# Nanobody substitutions against ketohydroxyglutarate aldolase

The target is ketohydroxyglutarate aldolase from Actinophytocola sp., possibly just one domain of it.

Target sequence: MVGQDWSRLPDQSRRSGVEHVLVSVADEALAEMSAVVDALRRAGLAVTEVLPSVGVVTGTVDSDTMPSLSAVPGVLAVEPDRGIQLPPPDSPVQ

Starting nanobody (both chains are numbered sequentially): EVQLVESGGGVVQPGGSLRLSCVASRIISDDDVMAWYRQTPGNQRDWLATIFDPEYAVYADSVKGRFTVSRDNAKNTVYLQMNSLRPEDTALYYCRDQPYKYWGQGTLVTVSS

A model of the two together, with the target as the first chain:
């Protein structure tokens, strides 16, 4: 049968890396923004900023937890927050 | 200081079922968030499911509809019911205590004819 080398798995005692993320909330979930933010916190997101007018939550999360954030109801997308520039305050975009 | 012990792994035919258990050394309450992962050699850990509350769990697309996570807080145990198993489900399965980021040592599931 298949002879896999299970000894090559990562060291489970080490901490995961920390990811800076931007979470986009789906338009239909904006009315429930506080519930979405609460679910993200429970999933392991350390929230830095909540931008309700544009449906964005930023924060940090460990790399092993990051994939679960996109499955939280109301979440549209999870992206790396590595220099993403928001429109200026006088922009016509809301 | 938190210990997690997975069990219930074994060898099963394609299309079969297994139920994995994860027993924690601490009291698990409805507020605790527990998760299941799997890993094969040379690959990153795959997130499978997270249980937030007895009635609230989320799943990776690859297992949605086939796997169900549940908990029995009286036994400090989280379960993963795996149905319709496929050869690609062969892996070492881990539970994780999300607040403390601790892992169990894993239980091996082999799906093979």
């Amino acid at each position: 049968m298949v002879g896999q080398d299970w000894s090559r798995l990562p060291d489970q005692s080490r901490r995961s890396g920390v990811e800076h993320v931007l979470v986009s909330v789906a338009d239909e979930a904006l009315a429930e923004m506080s519930a979405v933010v609460d679910a993200l916190r429970r999933a392991g997101l350390a929230v830095t900023e909540v931008l309700p007018s544009v449906g964005v939550v930023t924060g940090t999360v460990d790399s092993d937890t990051m994939p679960s954030l996109s499955a939280v109801p109301g979440v549209l997308a999870v992206e790396p927050d590595r220099g993403i520039q928001l429109p200026p305050p006088d922009s016509p975009v809301q | 200081e938190v210990q997690l012990v997975e069990s219930g792994g074994g060898v099963v035919q394609p299309g079969g079922s297994l139920r994995l258990s994860c027993v924690a050394s601490r009291i698990i309450s409805d507020d605790d968030v527990m998760a299941w992962y799997r890993q094969t050699p040379g690959n990153q850990r795959d997130w499978l499911a997270t249980i937030f509350d007895p009635e609230y769990a989320v799943y990776a697309d690859s297992v949605k509809g086939r796997f169900t996570v549940s908990r029995d807080n009286a036994k400090n145990t989280v379960y993963l019911q795996m149905n319709s198993l496929r050869p690609e489900d062969t892996a070492l399965y881990y539970c994780r205590d999300q607040p403390y980021k601790y892992w169990g040592q894993g239980t091996l599931v082999t799906v093979s004819s």

All structures and binding effects here are model predictions, so experiments might show something different.

## 1. V33E

The thing to know about V33E is that it was predicted to weaken the interaction with the target. In the starting design, CDR1 residue V33 rested against R42, on one of the target's helices. Glutamate next to arginine might suggest a salt bridge, but the mutant could not be placed reliably on the target. Perhaps this spot suited a compact nonpolar group better than a longer, charged one. The starting design remained the current lead.

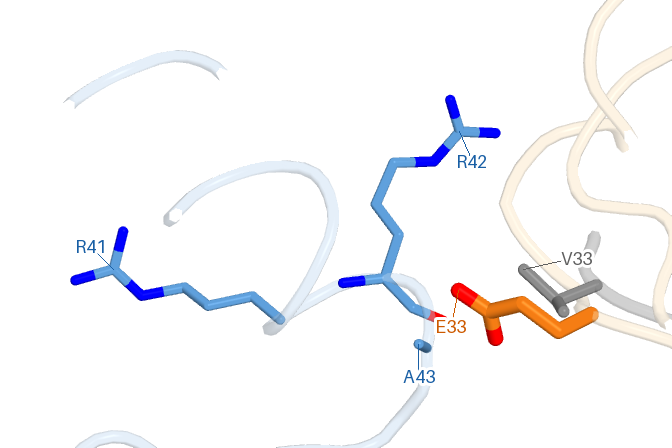
V33E near target residues R41, R42 and A43, with the old side chain in gray, the new one in orange and the target's residues in blue. The close-ups each come from a single predicted structure, whose polar contacts are dashed; a bond that most other predictions lack is treated as absent in the text.

## 2. F52L

Relative to the current lead, F52L was predicted to bind about the same. In CDR2, F52 lay against target R42 and A43 and hydrogen-bonded to R42 through its backbone. Leucine kept all of this, and binder K101 picked up a contact with target D62. The aromatic ring therefore looked dispensable as long as a hydrophobic side chain replaced it. With no clear gain, the substitution was not adopted.

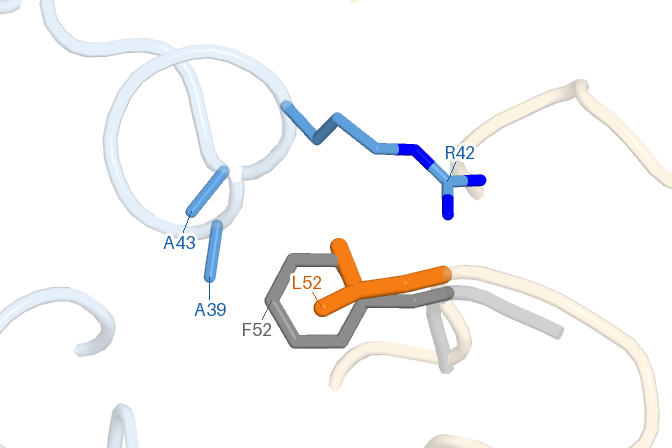
F52L beside target residues A39, R42 and A43.

## 3. V33D + T50Y

Note that V33D + T50Y was expected to weaken the complex greatly. Binder V33 had leaned on target R42, while T50 in CDR2 only grazed target S68. The mutant had no dependable binding arrangement. Aspartate may have been poorly accommodated at a nonpolar contact, or tyrosine may have been too large for the space threonine left. The two effects could not be separated, and both substitutions were dropped.

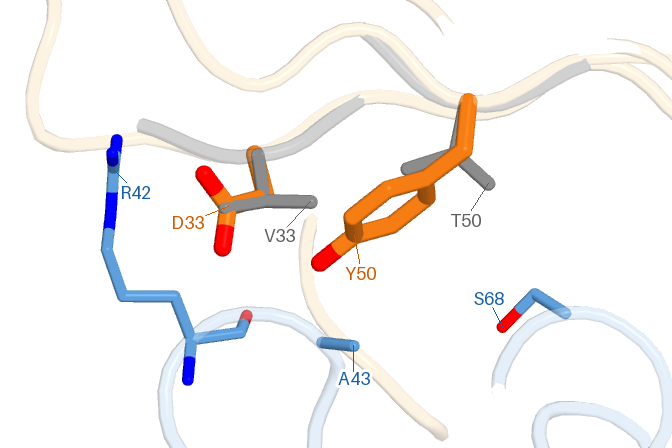
V33D + T50Y overlaid on the earlier design's pose, with target residues R42, A43 and S68.

## 4. T50N + Y56P

With T50N + Y56P present, the binder's hold on the target was predicted to loosen. Both positions are in CDR2, where T50 had brushed target S68 and Y56 had sat against P73 in a target loop. How the mutant would dock was uncertain. Proline restricts the backbone and removes an amide hydrogen, so it could have distorted CDR2, though the asparagine may also have contributed. The current lead stayed.

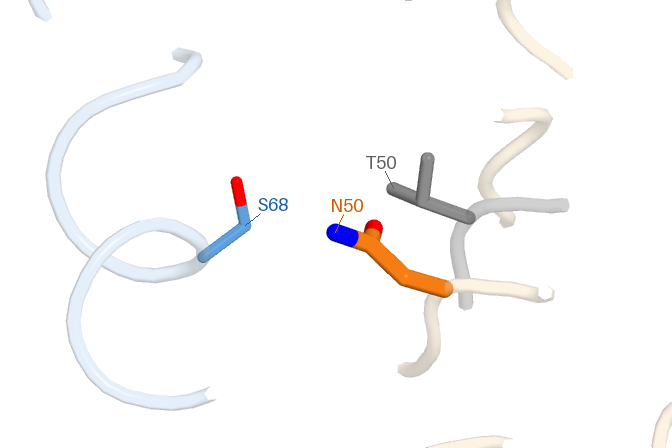
T50N next to target residue S68.

## 5. D31Q + Q98S

With D31Q + Q98S, the modelled association with the target seemed to deteriorate. CDR1 position 31 made only glancing contact with target R42, before and after. In CDR3, Q98 had hydrogen-bonded to target T65, whereas the shorter serine found no lasting partner. Binder P41 also lost touch with target D5. Reduced reach at position 98 is one possible cause, and removing a negative charge near target R42 is another. Neither substitution was kept.

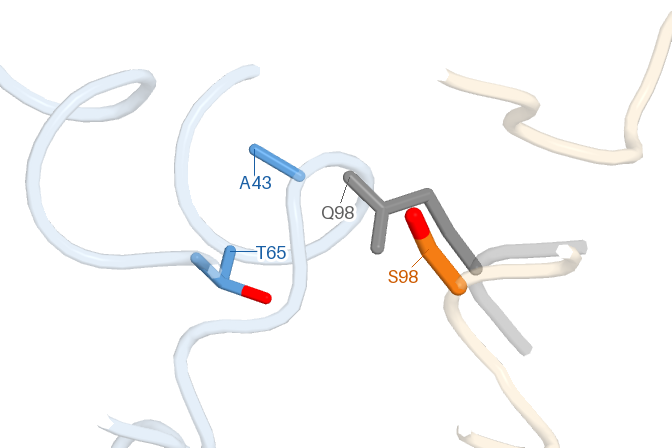
Q98S with target residues A43 and T65.

## 6. F52D

The thing to know about F52D is that it was predicted to weaken the interaction severely. Binder F52 had covered target R42 and A43, and with aspartate there no convincing complex emerged. Since leucine had been tolerated, the likely requirement was nonpolar surface against the alanine and the hydrocarbon stretch of the arginine. A short carboxylate offers little of that and is costly to strip of water. The current lead was unchanged.

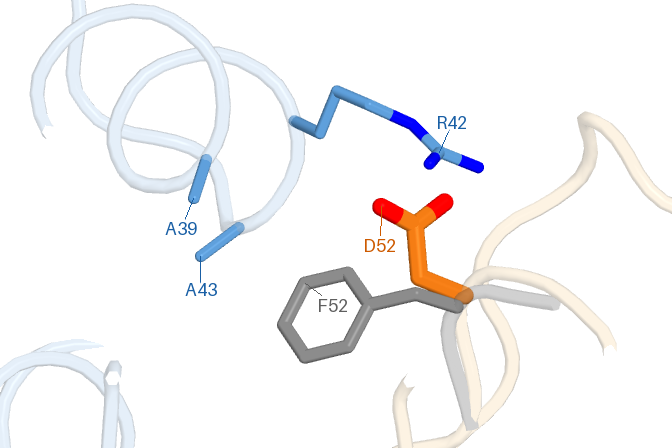
F52D superimposed on the earlier design's pose, near target residues A39, R42 and A43.

## 7. Q98I

Compared with the current lead, Q98I was expected to bind about equally well. The binder gave up the glutamine's hydrogen bond to target T65, and the isoleucine settled against target A43 instead. That hydrogen bond was apparently replaceable, perhaps because the new nonpolar contact made up for it. The substitution was not carried forward.

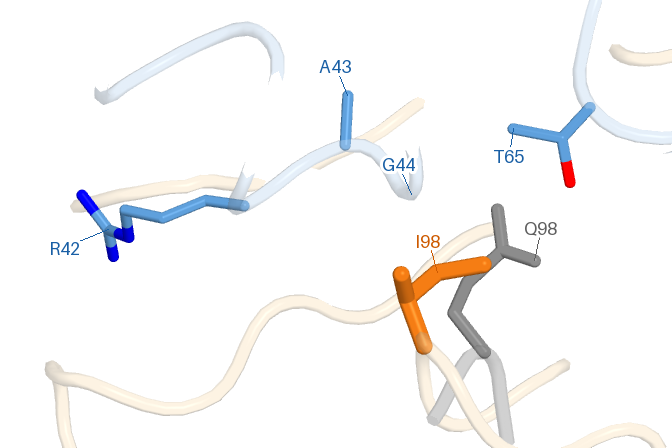
Q98I among target residues R42, A43, G44 and T65.

## 8. D53I + Y56N

Note that D53I + Y56N was expected to weaken the complex. In CDR2, D53 had formed a salt bridge with target R42, which isoleucine merely skimmed. Asparagine at position 56 did not maintain the tyrosine's contact with target P73, and the backbone hydrogen bond from binder F52 to target R42 disappeared too. The loop thus lost both polar and nonpolar attachments, and either substitution could have been responsible. Both were discarded.

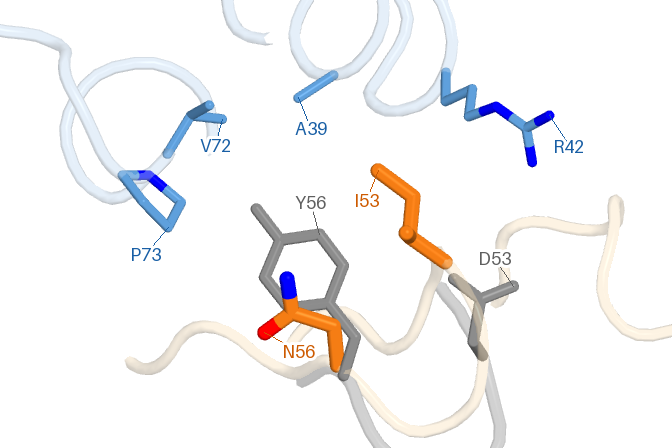
D53I + Y56N with target residues A39, R42, V72 and P73.

## 9. F52D + R96I

Once F52D + R96I was in place, the binder's grip was predicted to loosen drastically. Besides F52's contacts with target R42 and A43, this put at stake CDR3 residue R96, which had a salt bridge with target D62 and a hydrogen bond to target T65. Isoleucine's side chain can form neither. The mutant's position on the target was unresolved, but F52D alone had already done that, so little could be learned about R96I. The current lead stood.

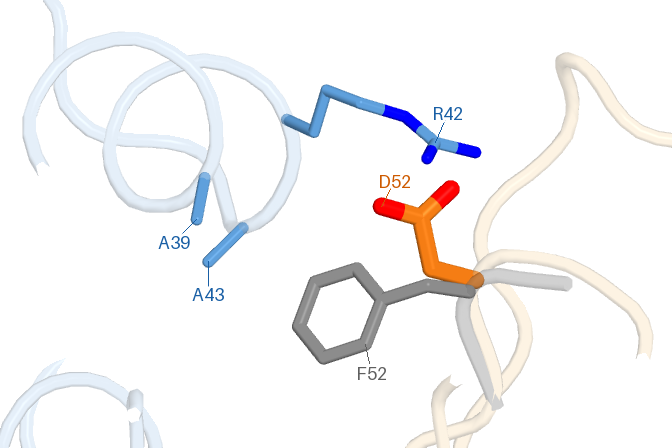
F52D mapped onto the earlier design's pose, alongside target residues A39, R42 and A43.

## 10. F52N + Y59S

With F52N + Y59S, the computed association appeared to get worse. Binder Y59, in CDR2, had no persistent contact with the target, while F52 had lain on target R42 and A43. No trustworthy docked structure resulted. Asparagine is neutral, so the outcome fit the idea that a small polar group suited position 52 poorly even without a charge. Losing Y59 might also have unsettled the nanobody itself. The pair was not retained.

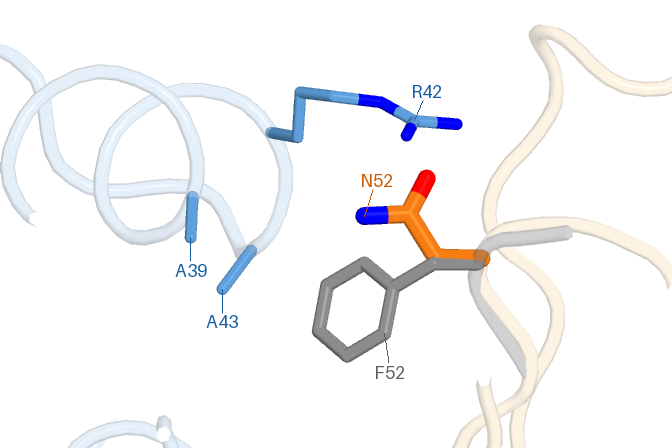
F52N shown on the earlier design's pose, with target residues A39, R42 and A43.

## 11. V58L

The thing to know about V58L is that it was predicted to strengthen the interaction substantially. CDR2 residue V58 had touched A71 at the end of a target helix. Leucine, one carbon longer, kept that contact and also reached target V72, plausibly filling out a small hydrophobic patch.

Elsewhere, binder K101 came against target D62, while binder V33 and Y56 eased away from target R42 and P73, respectively. Those losses were evidently affordable. This mutant became the current lead.

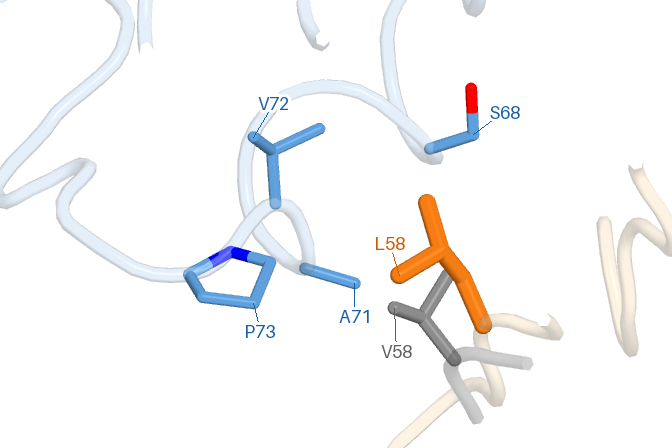
V58L with target residues S68, A71, V72 and P73.

## 12. Y56L + A57I

Relative to the current lead, Y56L + A57I was predicted to bind better. Binder Y56 had by now been only skirting target A39, R42 and P73, whereas leucine sat properly against P73. Its neighbor in CDR2, position 57, had no sustained target contact as either alanine or isoleucine. Binder V33 regained target R42, and binder F52 extended to target A39.

Leucine may have fitted the proline ring better, and the β-branched isoleucine may have steadied the loop, but neither was tested alone. Both joined V58L in the current lead.

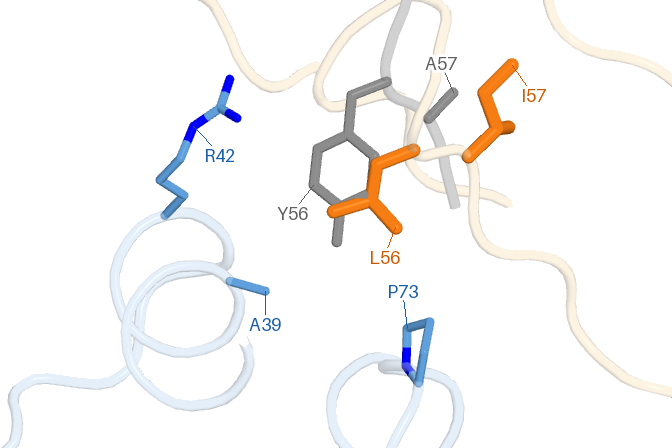
Y56L + A57I near target residues A39, R42 and P73.

## 13. V33D + D53I

Note that V33D + D53I was expected to make the complex much weaker. The pair effectively moved an aspartate from CDR2 to CDR1. Binder V33's nonpolar contact and D53's salt bridge, both with target R42, dwindled to marginal touches.

The disturbance spread: binder F52 left target A39, binder L56 left target P73, and target D64 traded its salt bridge with framework R45 for one with binder R96. It seemed that the placement of an acid around target R42 mattered more than simply having one nearby. The current lead was kept.

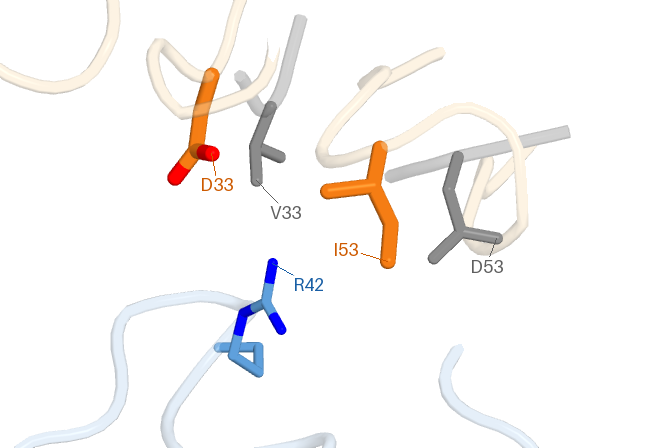
V33D + D53I around target residue R42.

## 14. D31N + R96K

With D31N + R96K present, the binder's hold was predicted to slacken sharply. Binder position 31 stayed at the fringe of target R42. Lysine at position 96 preserved the hydrogen bond to target T65 but lost the salt bridge to D62, on a target strand. Binder D30's backbone hydrogen bond to target R42 and F52's contact with target A39 also vanished.

Arginine's longer reach and broad guanidinium group may have been needed to engage target D62 and T65 together. D31N could have shared the blame, however, and neither substitution went forward.

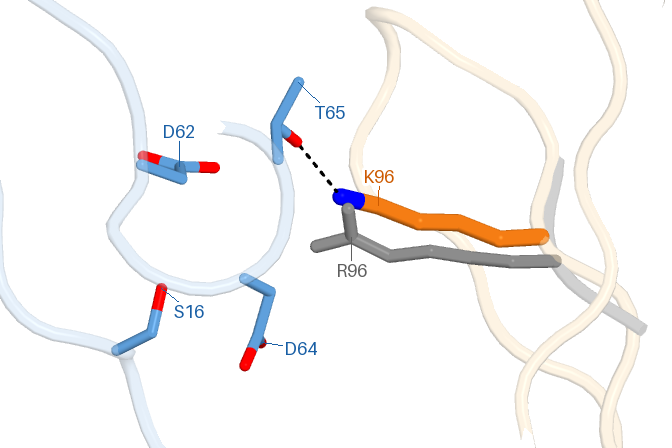
R96K with target residues S16, D62, D64 and T65.

## 15. D31N + Q98I

With D31N + Q98I, the predicted association seemed to decline. Binder N31 gained a backbone hydrogen bond to target R42. At position 98, glutamine had been only loosely touching target A43, T65 and S68 in this lead, and isoleucine was similarly loose around target R42, A43, G44 and T65.

These contacts did not explain the decline. Q98I had been neutral earlier, which cast some suspicion on losing the charge of D31, but that was in a different background. The current lead stayed in place.

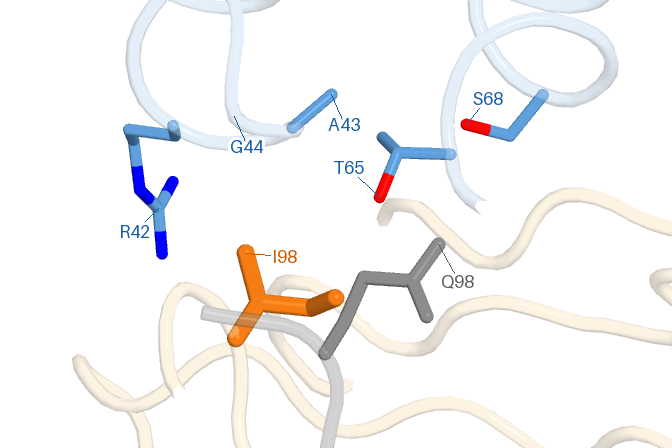
Q98I near target residues R42, A43, G44, T65 and S68.

## 16. L58W

The thing to know about L58W is that it was predicted to weaken the interaction markedly. Tryptophan kept the leucine's contacts with target A71 and V72 and spread onto target A43 and P73. Binder Q98 also gained a hydrogen bond to the backbone of target A43.

However, binder L56 lost target P73, binder F52 lost target A39, and binder D30 lost its backbone hydrogen bond to target R42. The bulky indole probably crowded its neighbors out of place, so touching more of the target did not mean a better fit. Leucine was retained.

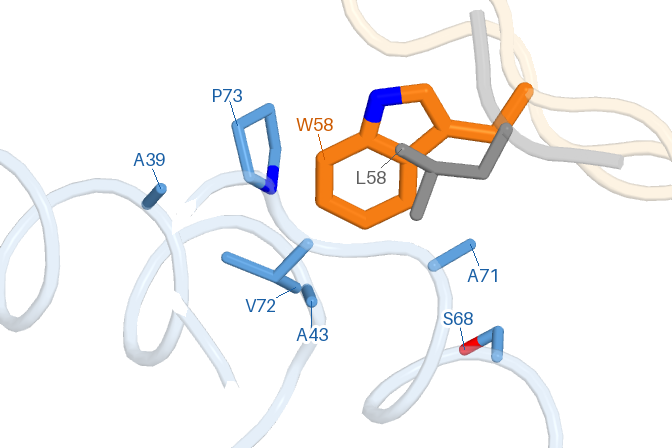
L58W amid target residues A39, A43, S68, A71, V72 and P73.

## 17. V33Y + Q98T

Against the current lead, V33Y + Q98T was predicted to bind far worse. Binder V33 had been in contact with target R42, and Q98 only lightly with target A43, T65 and S68. The mutant's binding mode could not be pinned down. Tyrosine may have been too big for position 33, consistent with a preference for something small and nonpolar, but the threonine's share was unknown. Both were left out.

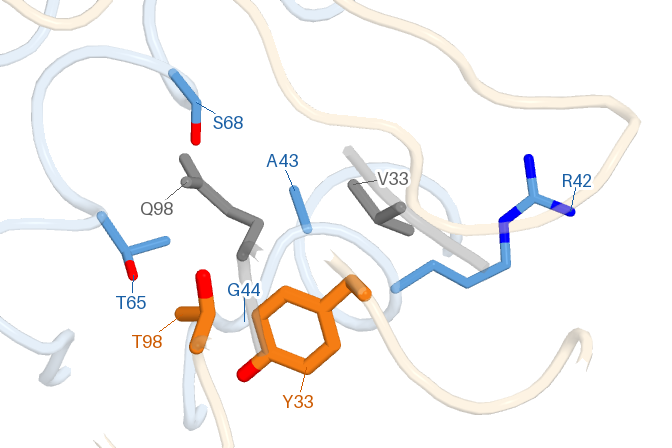
V33Y + Q98T with target residues R42, A43, G44, T65 and S68.

## 18. F52L + Y100R

Note that F52L + Y100R was expected to strengthen the complex. Binder L52 still lay against target R42 and A43, though without the phenylalanine's contact with target A39 or the backbone hydrogen bond to R42. CDR3 position 100 had no stable target contact as tyrosine or arginine.

The contacts left the gain unexplained. Added positive charge might have complemented this acidic target at a distance, but Y100R was never tried alone, and F52L had been neutral only in the starting background. Both substitutions were adopted.

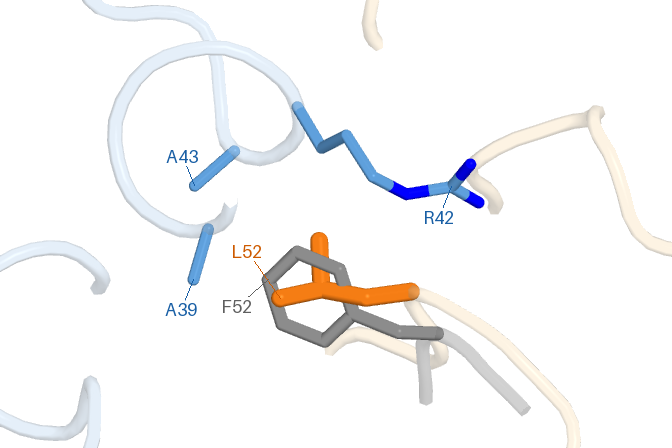
F52L next to target residues A39, R42 and A43.

## What this target wants from a binder

The best design overall carried F52L + Y56L + A57I + V58L + Y100R. It was predicted to bind far better than the starting nanobody, with a confidently modelled interface.

Final sequence: EVQLVESGGGVVQPGGSLRLSCVASRIISDDDVMAWYRQTPGNQRDWLATILDPELILYADSVKGRFTVSRDNAKNTVYLQMNSLRPEDTALYYCRDQPRKYWGQGTLVTVSS

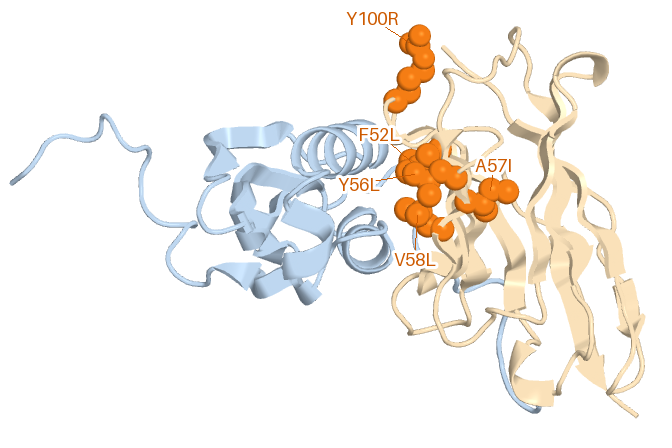
The whole final complex, with the target in pale blue, the binder in pale orange and the side chains that differ from the start as orange spheres.

The predictions favored medium-sized hydrophobic side chains along CDR2. The clearest case was leucine at binder position 58, against target A71 and V72, where it outperformed both valine and tryptophan. Position 52 accepted leucine or phenylalanine over target R42 and A43, and leucine at position 56 sat well on target P73. Binder I57 and R100 arrived in improved pairs, but their own value was not established.

On the polar side, the predictions favored keeping binder R96 for target D62 and T65, although it was only ever changed alongside another residue. Mutants that replaced binder D31 or D53 also fared worse, with the same caveat, and neither aspartate was a firm contact in the final complex.

The framework carried much of the remaining interface. Binder Y37, R45 and W103 met target D64, with R45 supplying a salt bridge, and binder W47 covered target P67, S68 and A71. Binder Q39, P41, T90, L92, Y94, Q105 and L108 engaged the target's N-terminal stretch from M1 to Q12. None of these was varied, so their best side chains remain unknown.

The predictions argued against small polar residues at binder position 52, acidic or bulky replacements for V33, and tryptophan at position 58. In particular, new acids at positions 33 and 52 never paid off despite lying beside target R42, which seemed to serve as a nonpolar surface as much as a charge.